Reading a minibinder interface on a ferric siderophore reductase domain

A cysteine, one of several gathered near the end of the chain, sits in a loop at the site we are studying. Our target is a Paenibacillus protein containing a ferric siderophore reductase C-terminal domain, and our binder has 74 residues. All structures and binding effects here are computed, not measured, and may be mistaken.

Target: MALDYAVLAQYGGIHTKPSSESVRDISLLELIRPEYGKPWLEIYQRHLQAETTGVAAVYVMHTVRGLLAAAHYMVSRCGTYVDLSLTNLSIQMQLNDSGAPQLSFVLHKTEERELVNHGDAAERRQMLEQFYVRTLGPIIEGLAAAGRVPVLALWKQLPGILIYYVNLFKEGLSCGEQDLVEYLTADLEAVQGFSSDVFNLRKNPFDVEPVYLENPLNAEEPFRMKDACCEFYRVSDGKNRKCFTCPRMTAEERNARAEEMRGTVTI

Starting binder: MTLRQLKKIIEIPRDANQKYLKIQKDPEIKKEAKDLFASFLRKADETIKNGGDPDDYEHLVEHYLLDFGEIRKK

In silico complex, binder last:
Amino acid sequence: MALDYAVLAQYGGIHTKPSSESVRDISLLELIRPEYGKPWLEIYQRHLQAETTGVAAVYVMHTVRGLLAAAHYMVSRCGTYVDLSLTNLSIQMQLNDSGAPQLSFVLHKTEERELVNHGDAAERRQMLEQFYVRTLGPIIEGLAAAGRVPVLALWKQLPGILIYYVNLFKEGLSCGEQDLVEYLTADLEAVQGFSSDVFNLRKNPFDVEPVYLENPLNAEEPFRMKDACCEFYRVSDGKNRKCFTCPRMTAEERNARAEEMRGTVTI
Amino acid sequence: MTLRQLKKIIEIPRDANQKYLKIQKDPEIKKEAKDLFASFLRKADETIKNGGDPDDYEHLVEHYLLDFGEIRKK
């Protein structure tokens, strides 16, 4: 199974060549160290016009989720992987035409390796556990420290989007690839069953009961409430508007937003 | 909103096209609102093509609601 680097770029935000237009780079090894990570996060905060460095830390997780997508794509679907360790990745920061920052990853070494047995669920689980412990964990701990936000708030950015990526990767499979559908499913379930020690938390943040909200536009398609706020309303682009699925939204606020949504089909 | 929900609104070309045409032909809808809806559908399609990130879609919806509300005030 060959890796598709277009998938890594599109869903992972992972590129094999640095951009000449990056305004600020940081290696992941530097990011997790306070003397390098905190100044970099403050630069990102200024470009975002985020209310706090903590809001900026949550926003970095919007890019970090791409590593999660890449790990599950490579392990579950491909059986071929590139090194996603802290030593092999950097974040680059580009500014779009409006001055808004956009983060992506640069992969330094592209040596591909294969699982010994792609069908072996224990091998896939071990590969994923190493990624969660040795890559995601340190990034999240470093961002939480630099941004002065709870570690759990950063982990909670991931459970909903993981389900989304897994379903996306299943939908891309053909009729002859049912075993890969089973691997994607089994590996999602494995992550949801990880010991809380993997996360250095009291409870596995992926072992969570989803809360569903009525979709004002289609009662047959409920929305999953976010497990933690994405902080969109606290950056300039968010215009002080909470997302409909925001857990900070009161019932009154959500009902008013539902009426706004319904009203767009009546004028 | 999930990718499946987004697909139902935008990737079902016949249903999406029918909704677009119905709105564009309605003389009671302001031109600015028609233009905003057309722009929203185009951006939603771009979101799907760029991986269909549900947060990107939800943020797009919030911008649409804000702009729509401003048109309604006029």

The binder's third helix lies along the target from Tyr164, past Lys226 and that cysteine, Cys243, to Thr264. Its first helix meets the target loop around Glu221. Each variant edits the running best, initially the starting binder, and is compared with it.

1. Problem: Can you tell me how binding shifts, if at all, with R72N? Solution: Predicted binding hardly shifts. Near the end of the binder's third helix, Arg72 only grazes target Gly263, and Asn72 only grazes target Val265. The pose moves, but this arginine apparently has little to lose here. We keep the starting binder.

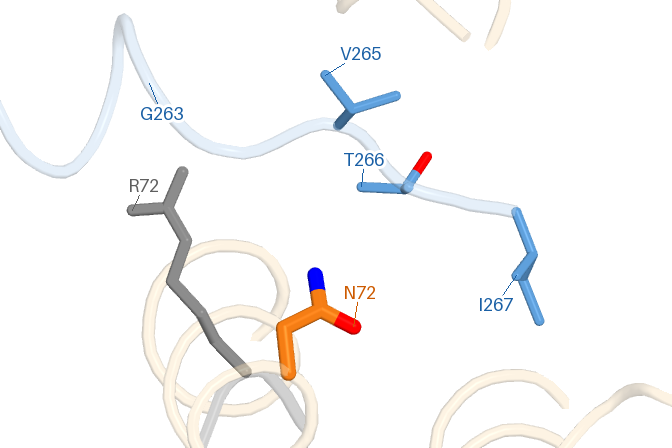
R72N near target Gly263 and Val265, with the old side chain gray, the new one orange and target residues blue. Here and below, any dashes link polar atoms that lie close in one sampled model; some don't hold up in repeat predictions, and the text doesn't count them.

2. Problem: True or false: the R4Y, D53N, L66M variant would outperform the running best. Solution: False, the two are predicted roughly to tie. Binder position 4 trades a salt bridge with target Glu221 for a hydrogen bond to Glu171. In the binder's loop, neutral Asn53 gives up the salt bridge to target Arg65 and rests against Ile161, while Met66 keeps leucine's contacts. New contacts around target Val265 may offset the losses. Nothing is carried forward.

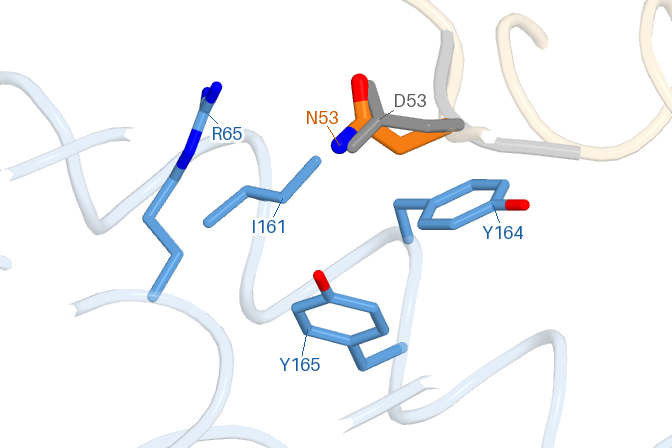
D53N among target Arg65, Ile161, Tyr164 and Tyr165.

3. Problem: How do P54I, E58M and F68L alter the way the binder recognises the target? Solution: Predicted recognition improves. All three lie in the binder's third helix. Ile54 loses proline's close fit against target Ile161 and Tyr164. Met58 exchanges glutamate's bonds to target Lys226, Phe244 and Thr245 for nonpolar contact with Leu217 and Phe223, and Leu68 still meets target Thr264. The pose shifts, and binder Asp56 pairs with target Arg65. We cannot credit any one edit, and all three enter the running best.

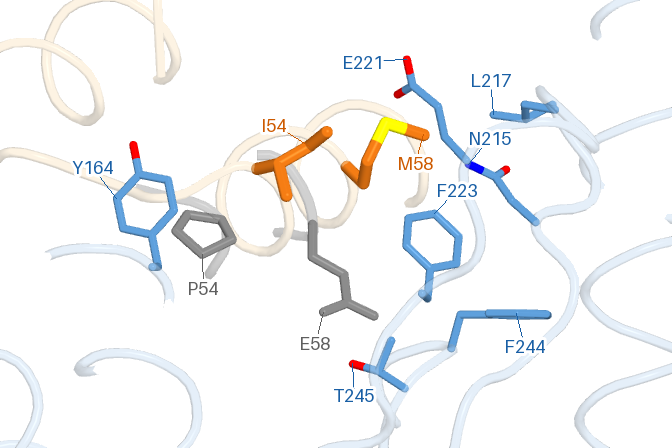
E58M and P54I with target Tyr164, Leu217, Phe223 and Thr245.

4. Problem: Which way does binding shift, if at all, with V61Y and R72V? Solution: It is predicted to shift downward. Binder Tyr61 leans on target Leu217 and Met261, where valine only brushed Leu217. But binder Arg72 now donates a hydrogen bond to the target's Thr264 backbone, which Val72 cannot do with its side chain. That loss may contribute, as may the tyrosine's bulk. We keep neither edit.

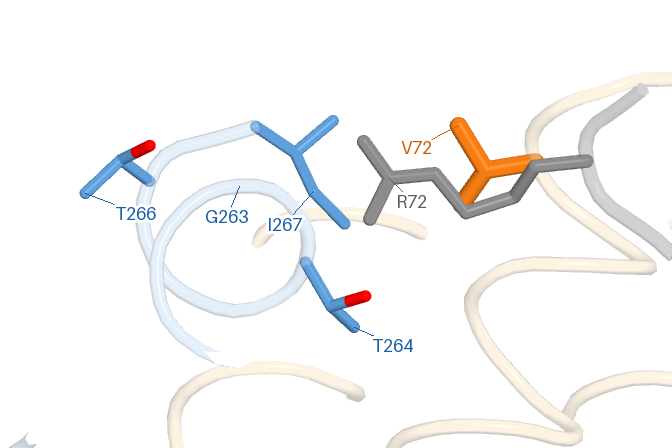
R72V beside target Thr264 and Ile267.

5. Problem: True or false: N50Q with D56E would beat the running best. Solution: False, it is expected to underperform. Binder position 50, in the second helix, hardly reaches target Gln10 with either side chain. Binder Glu56 keeps aspartate's charge but loses its salt bridge to target Arg65, which binder Asp53 picks up. Side-chain length may therefore matter as well as charge. The running best stands.

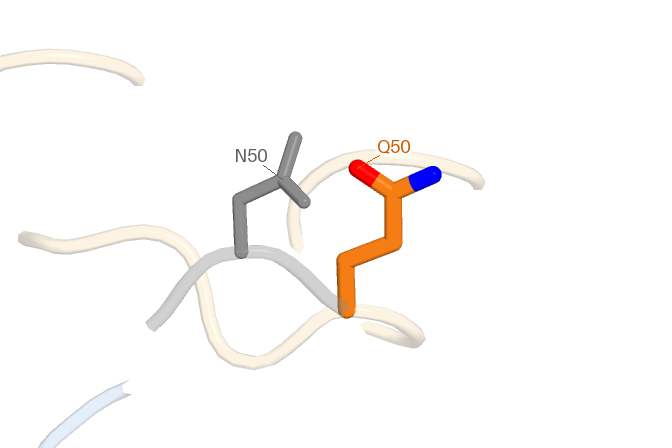
N50Q, with the old binder laid onto the new pose and no target residue close enough to draw.

6. Problem: What does M58E do to recognition of the target? Solution: Modelled recognition improves. Binder Met58 lies against target Leu217 and Phe223, whereas the restored glutamate touches just Phe223. This lone edit shows that glutamate is preferred here, but its contacts do not explain why, since its original salt bridge is absent from this model. Glu58 joins the running best.

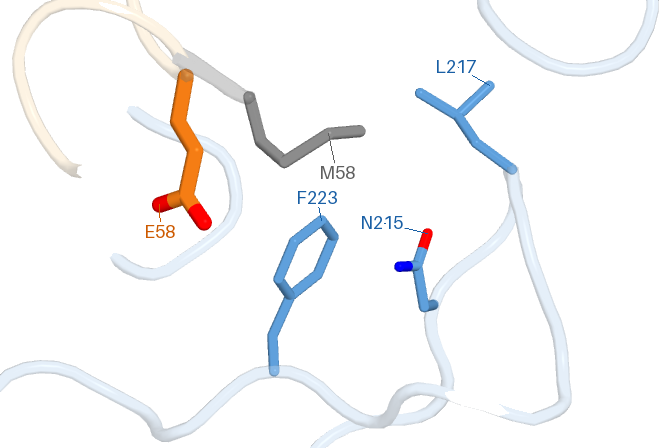
M58E near target Asn215, Leu217 and Phe223.

7. Problem: Does binding shift with E62Y and H63W? Solution: Predicted binding falls sharply, and the variant cannot be placed on the target with confidence. In the running best, binder Glu62 pairs with target Arg257 and hydrogen-bonds to the Phe244 backbone, while binder His63 nestles against target Phe232 and Arg241. Removing the charge and adding large rings plausibly spoils this fit, though we have no trustworthy new contacts to check. Both edits are dropped.

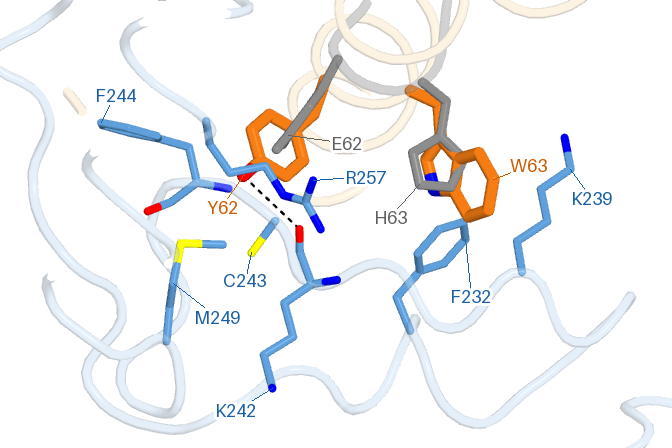
E62Y and H63W with target Phe232, Cys243, Phe244 and Arg257.

8. Problem: True or false: D53L with L66Y would bind better than the running best. Solution: False, it is predicted to bind far worse. Binder Leu53 touches target Arg65, Tyr164 and Tyr165 but cannot form aspartate's salt bridge. Binder Tyr66 keeps target Arg241 and loses Arg257 and Glu260. Asn53 gave up the same bridge in a variant that tied, so charge alone may not explain the drop. We keep neither edit.

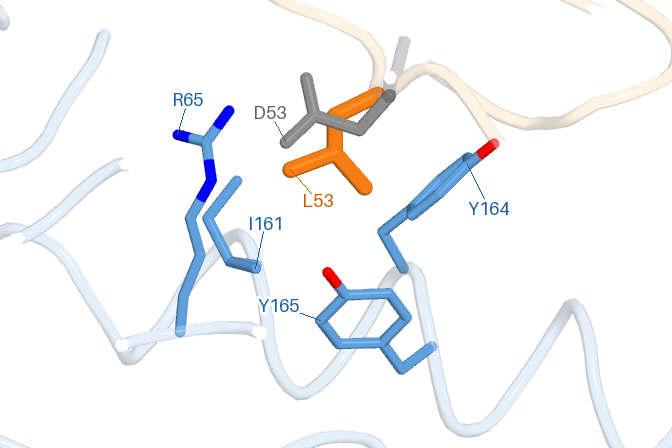
D53L facing target Arg65, Ile161, Tyr164 and Tyr165.

9. Problem: How do L68F and R72K change recognition? Solution: Computed recognition worsens greatly. Binder Phe68 adds target Gly263 to leucine's contact with Thr264. Binder Lys72, though still positive, makes no lasting contact, whereas arginine hydrogen-bonds to the backbone of target Gly263 and Thr264. Arginine's broad, forked tip may suit that stretch in this pose, but the pose also moves, and either edit could be responsible. The running best is unchanged.

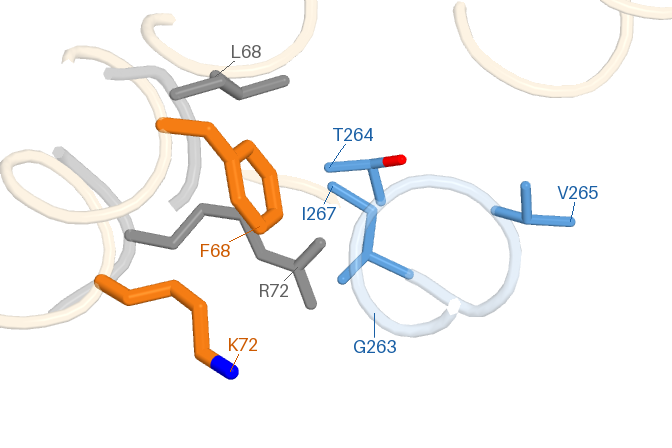
L68F and R72K along target Gly263, Thr264, Val265 and Ile267.

10. Problem: Can you say how binding shifts, if at all, with H59I? Solution: It stays about level in the prediction. In the binder's third helix, His59 and Ile59 both sit against target Phe232 and Cys243. This spot seems to need surface contact more than histidine's polar ring. With no clear gain, we retain His59.

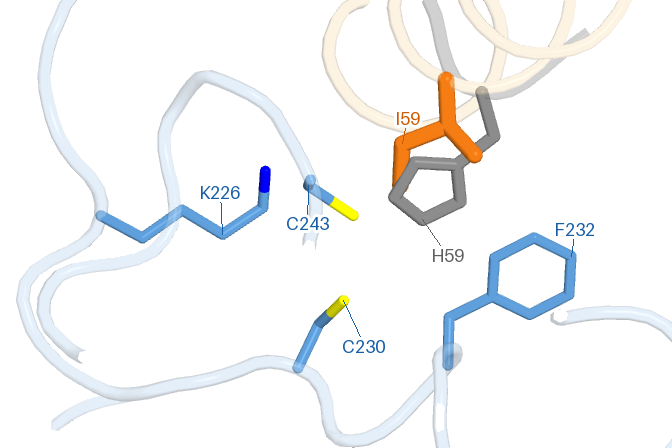
H59I next to target Phe232 and Cys243.

11. Problem: True or false: P13L with I54P would outperform the running best. Solution: True, it is predicted to do so. In the binder's first helix, Pro13 has no stable contact, and Leu13 just skims target Thr264 and Val265. Binder Pro54 fits against target Ile161 as well as Tyr164, whereas isoleucine meets only Tyr164. The pose shifts, bringing binder Met1 onto target Phe223. Proline suits the start of a helix, as at 54, and often strains the middle, as at 13, so either edit might help. Both are carried forward.

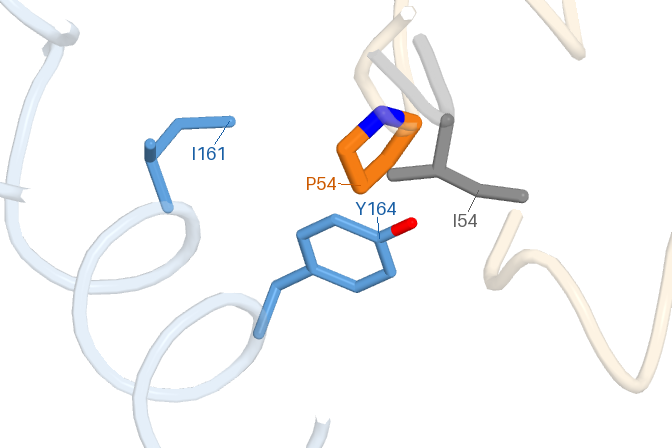
I54P against target Ile161 and Tyr164.

12. Problem: How do D53Q, Y57N and E58L alter recognition? Solution: Predicted recognition worsens severely, and no reliable placement emerges. In the running best, binder Asp53 pairs with target Arg65, and binder Tyr57 only grazes target Tyr164. Binder Glu58 once again pairs with target Lys226 and hydrogen-bonds to Phe244 and Thr245. Removing both acids from this basic surface is a likely cause, though the tyrosine edit could contribute. All three are discarded.

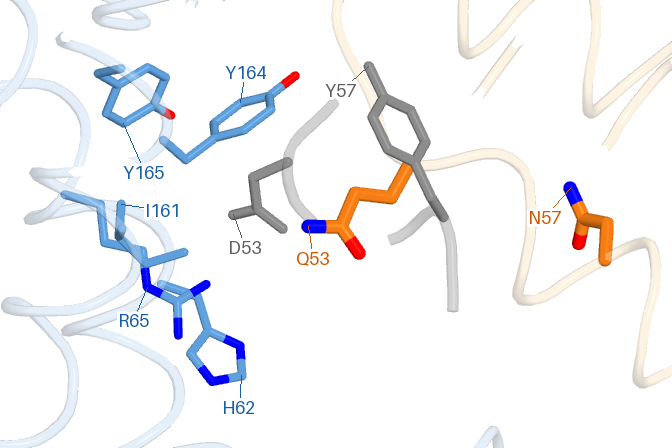
D53Q and Y57N, laid onto the earlier design's pose, near target Arg65, Ile161 and Tyr164.

13. Problem: Where does binding go with D55W, D67E and R72Y? Solution: It is expected to go down. Binder Trp55 spreads over target His62, Arg65, Gln157, Lys226 and Cys230, but forfeits aspartate's salt bridges to Arg65 and Lys226. Binder position 67 loses a faint touch on target Lys239, while Tyr72 preserves the hydrogen bond to target Thr264. Broader contact apparently fails to replace charge pairing at 55. We keep the running best.

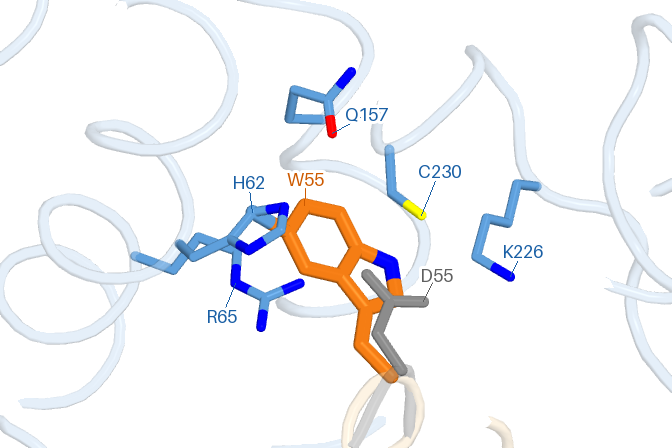
D55W among target His62, Arg65, Gln157, Lys226 and Cys230.

14. Problem: True or false: D15E would surpass the running best. Solution: False, the prediction is close to a tie. Neither acid at this position in the binder's first helix makes sustained contact with the target, so the extra length presumably changes little. Asp15 stays.

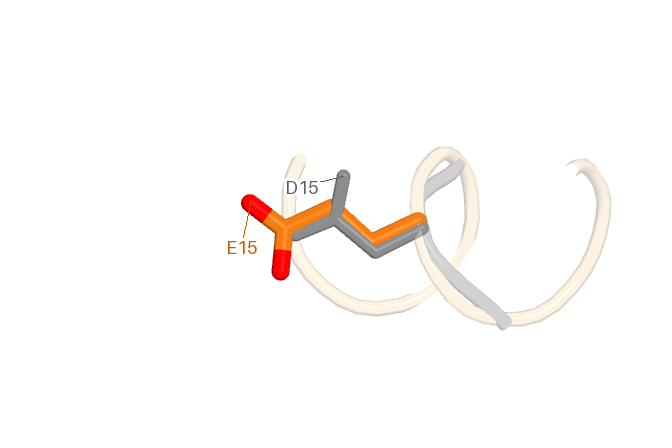
D15E, with no target residue close enough to draw.

15. Problem: What happens to recognition with D55N and E58K? Solution: It becomes much worse in the model. Binder Asn55 still touches target Lys226 but loses the salt bridges to it and Arg65. Binder Lys58 keeps a hydrogen bond to target Thr245, yet loses the Lys226 bridge and the backbone bonds to Phe244 and Thr245. Target Lys226 is left without these acidic partners and with a like charge nearby, which probably explains the drop. Neither edit is kept.

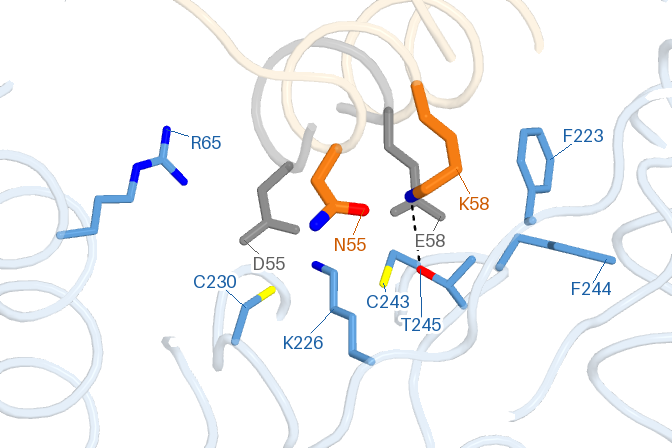
E58K and D55N with target Arg65, Lys226, Phe244 and Thr245.

16. Problem: How does binding shift, if at all, with D53P and E62I? Solution: The predicted shift is downward. Binder Pro53 touches target Arg65 without pairing with its charge. Binder Ile62 lies against target Met261, giving up the Arg257 salt bridge and the Phe244 backbone bond. Again, nonpolar contact seems a poor exchange for paired charges, though we cannot separate the edits. Both are dropped.

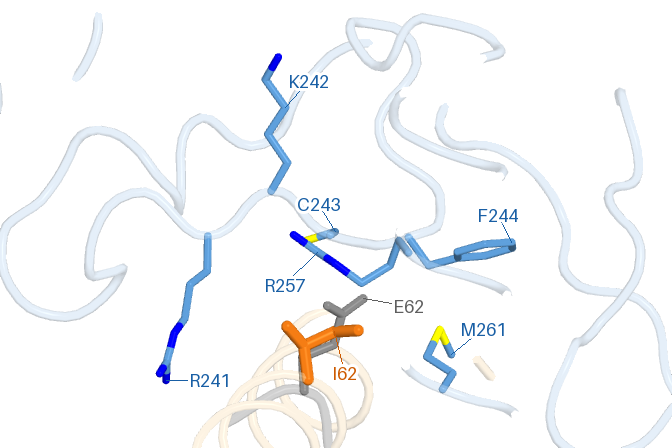
E62I near target Phe244, Arg257 and Met261.

The overall best is variant 11, predicted to bind far better than the starting binder, with a confidently modelled interface. Since positions 54 and 58 have reverted, it differs from the start only by P13L and F68L, neither tested alone.

Final binder: MTLRQLKKIIEILRDANQKYLKIQKDPEIKKEAKDLFASFLRKADETIKNGGDPDDYEHLVEHYLLDLGEIRKK

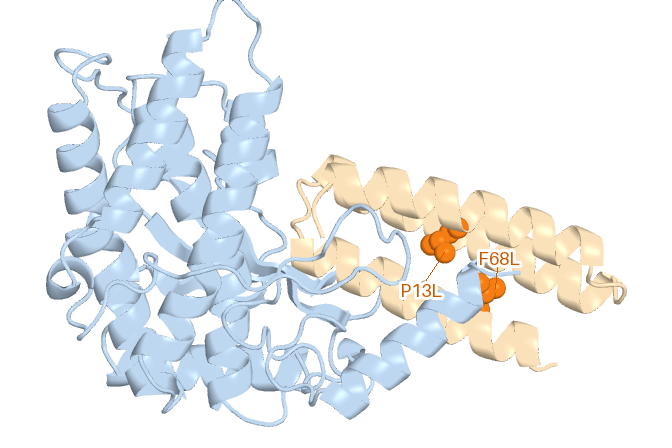
The whole final complex, with the target pale blue, the binder pale orange and side chains that differ from the start as orange spheres.

So what does this target want? The predictions favor a row of binder acids facing its basic residues: Asp53 at Arg65, Asp55 between Arg65 and Lys226, Glu58 at Lys226 and the Phe244–Thr245 backbone, and Glu62 at Arg257. Only the preference for Glu58, over methionine, rests on a single edit.

Around that row, they favor compact nonpolar contacts: binder Pro54 against target Ile161 and Tyr164, and binder Ile9 and Leu65 against target Leu217. Histidine or isoleucine serves at binder position 59 against target Phe232, and binder Arg72 supplies a hydrogen bond to the target's Thr264 backbone. Leucines at binder positions 13 and 68 are favored together, although their sparse contacts do not explain the gain.

The predictions argue against stripping several acids at once, putting a positive charge near target Lys226, or trading salt bridges for bulky rings. Even edits that preserve charge deserve caution where the original side chain makes a specific bond.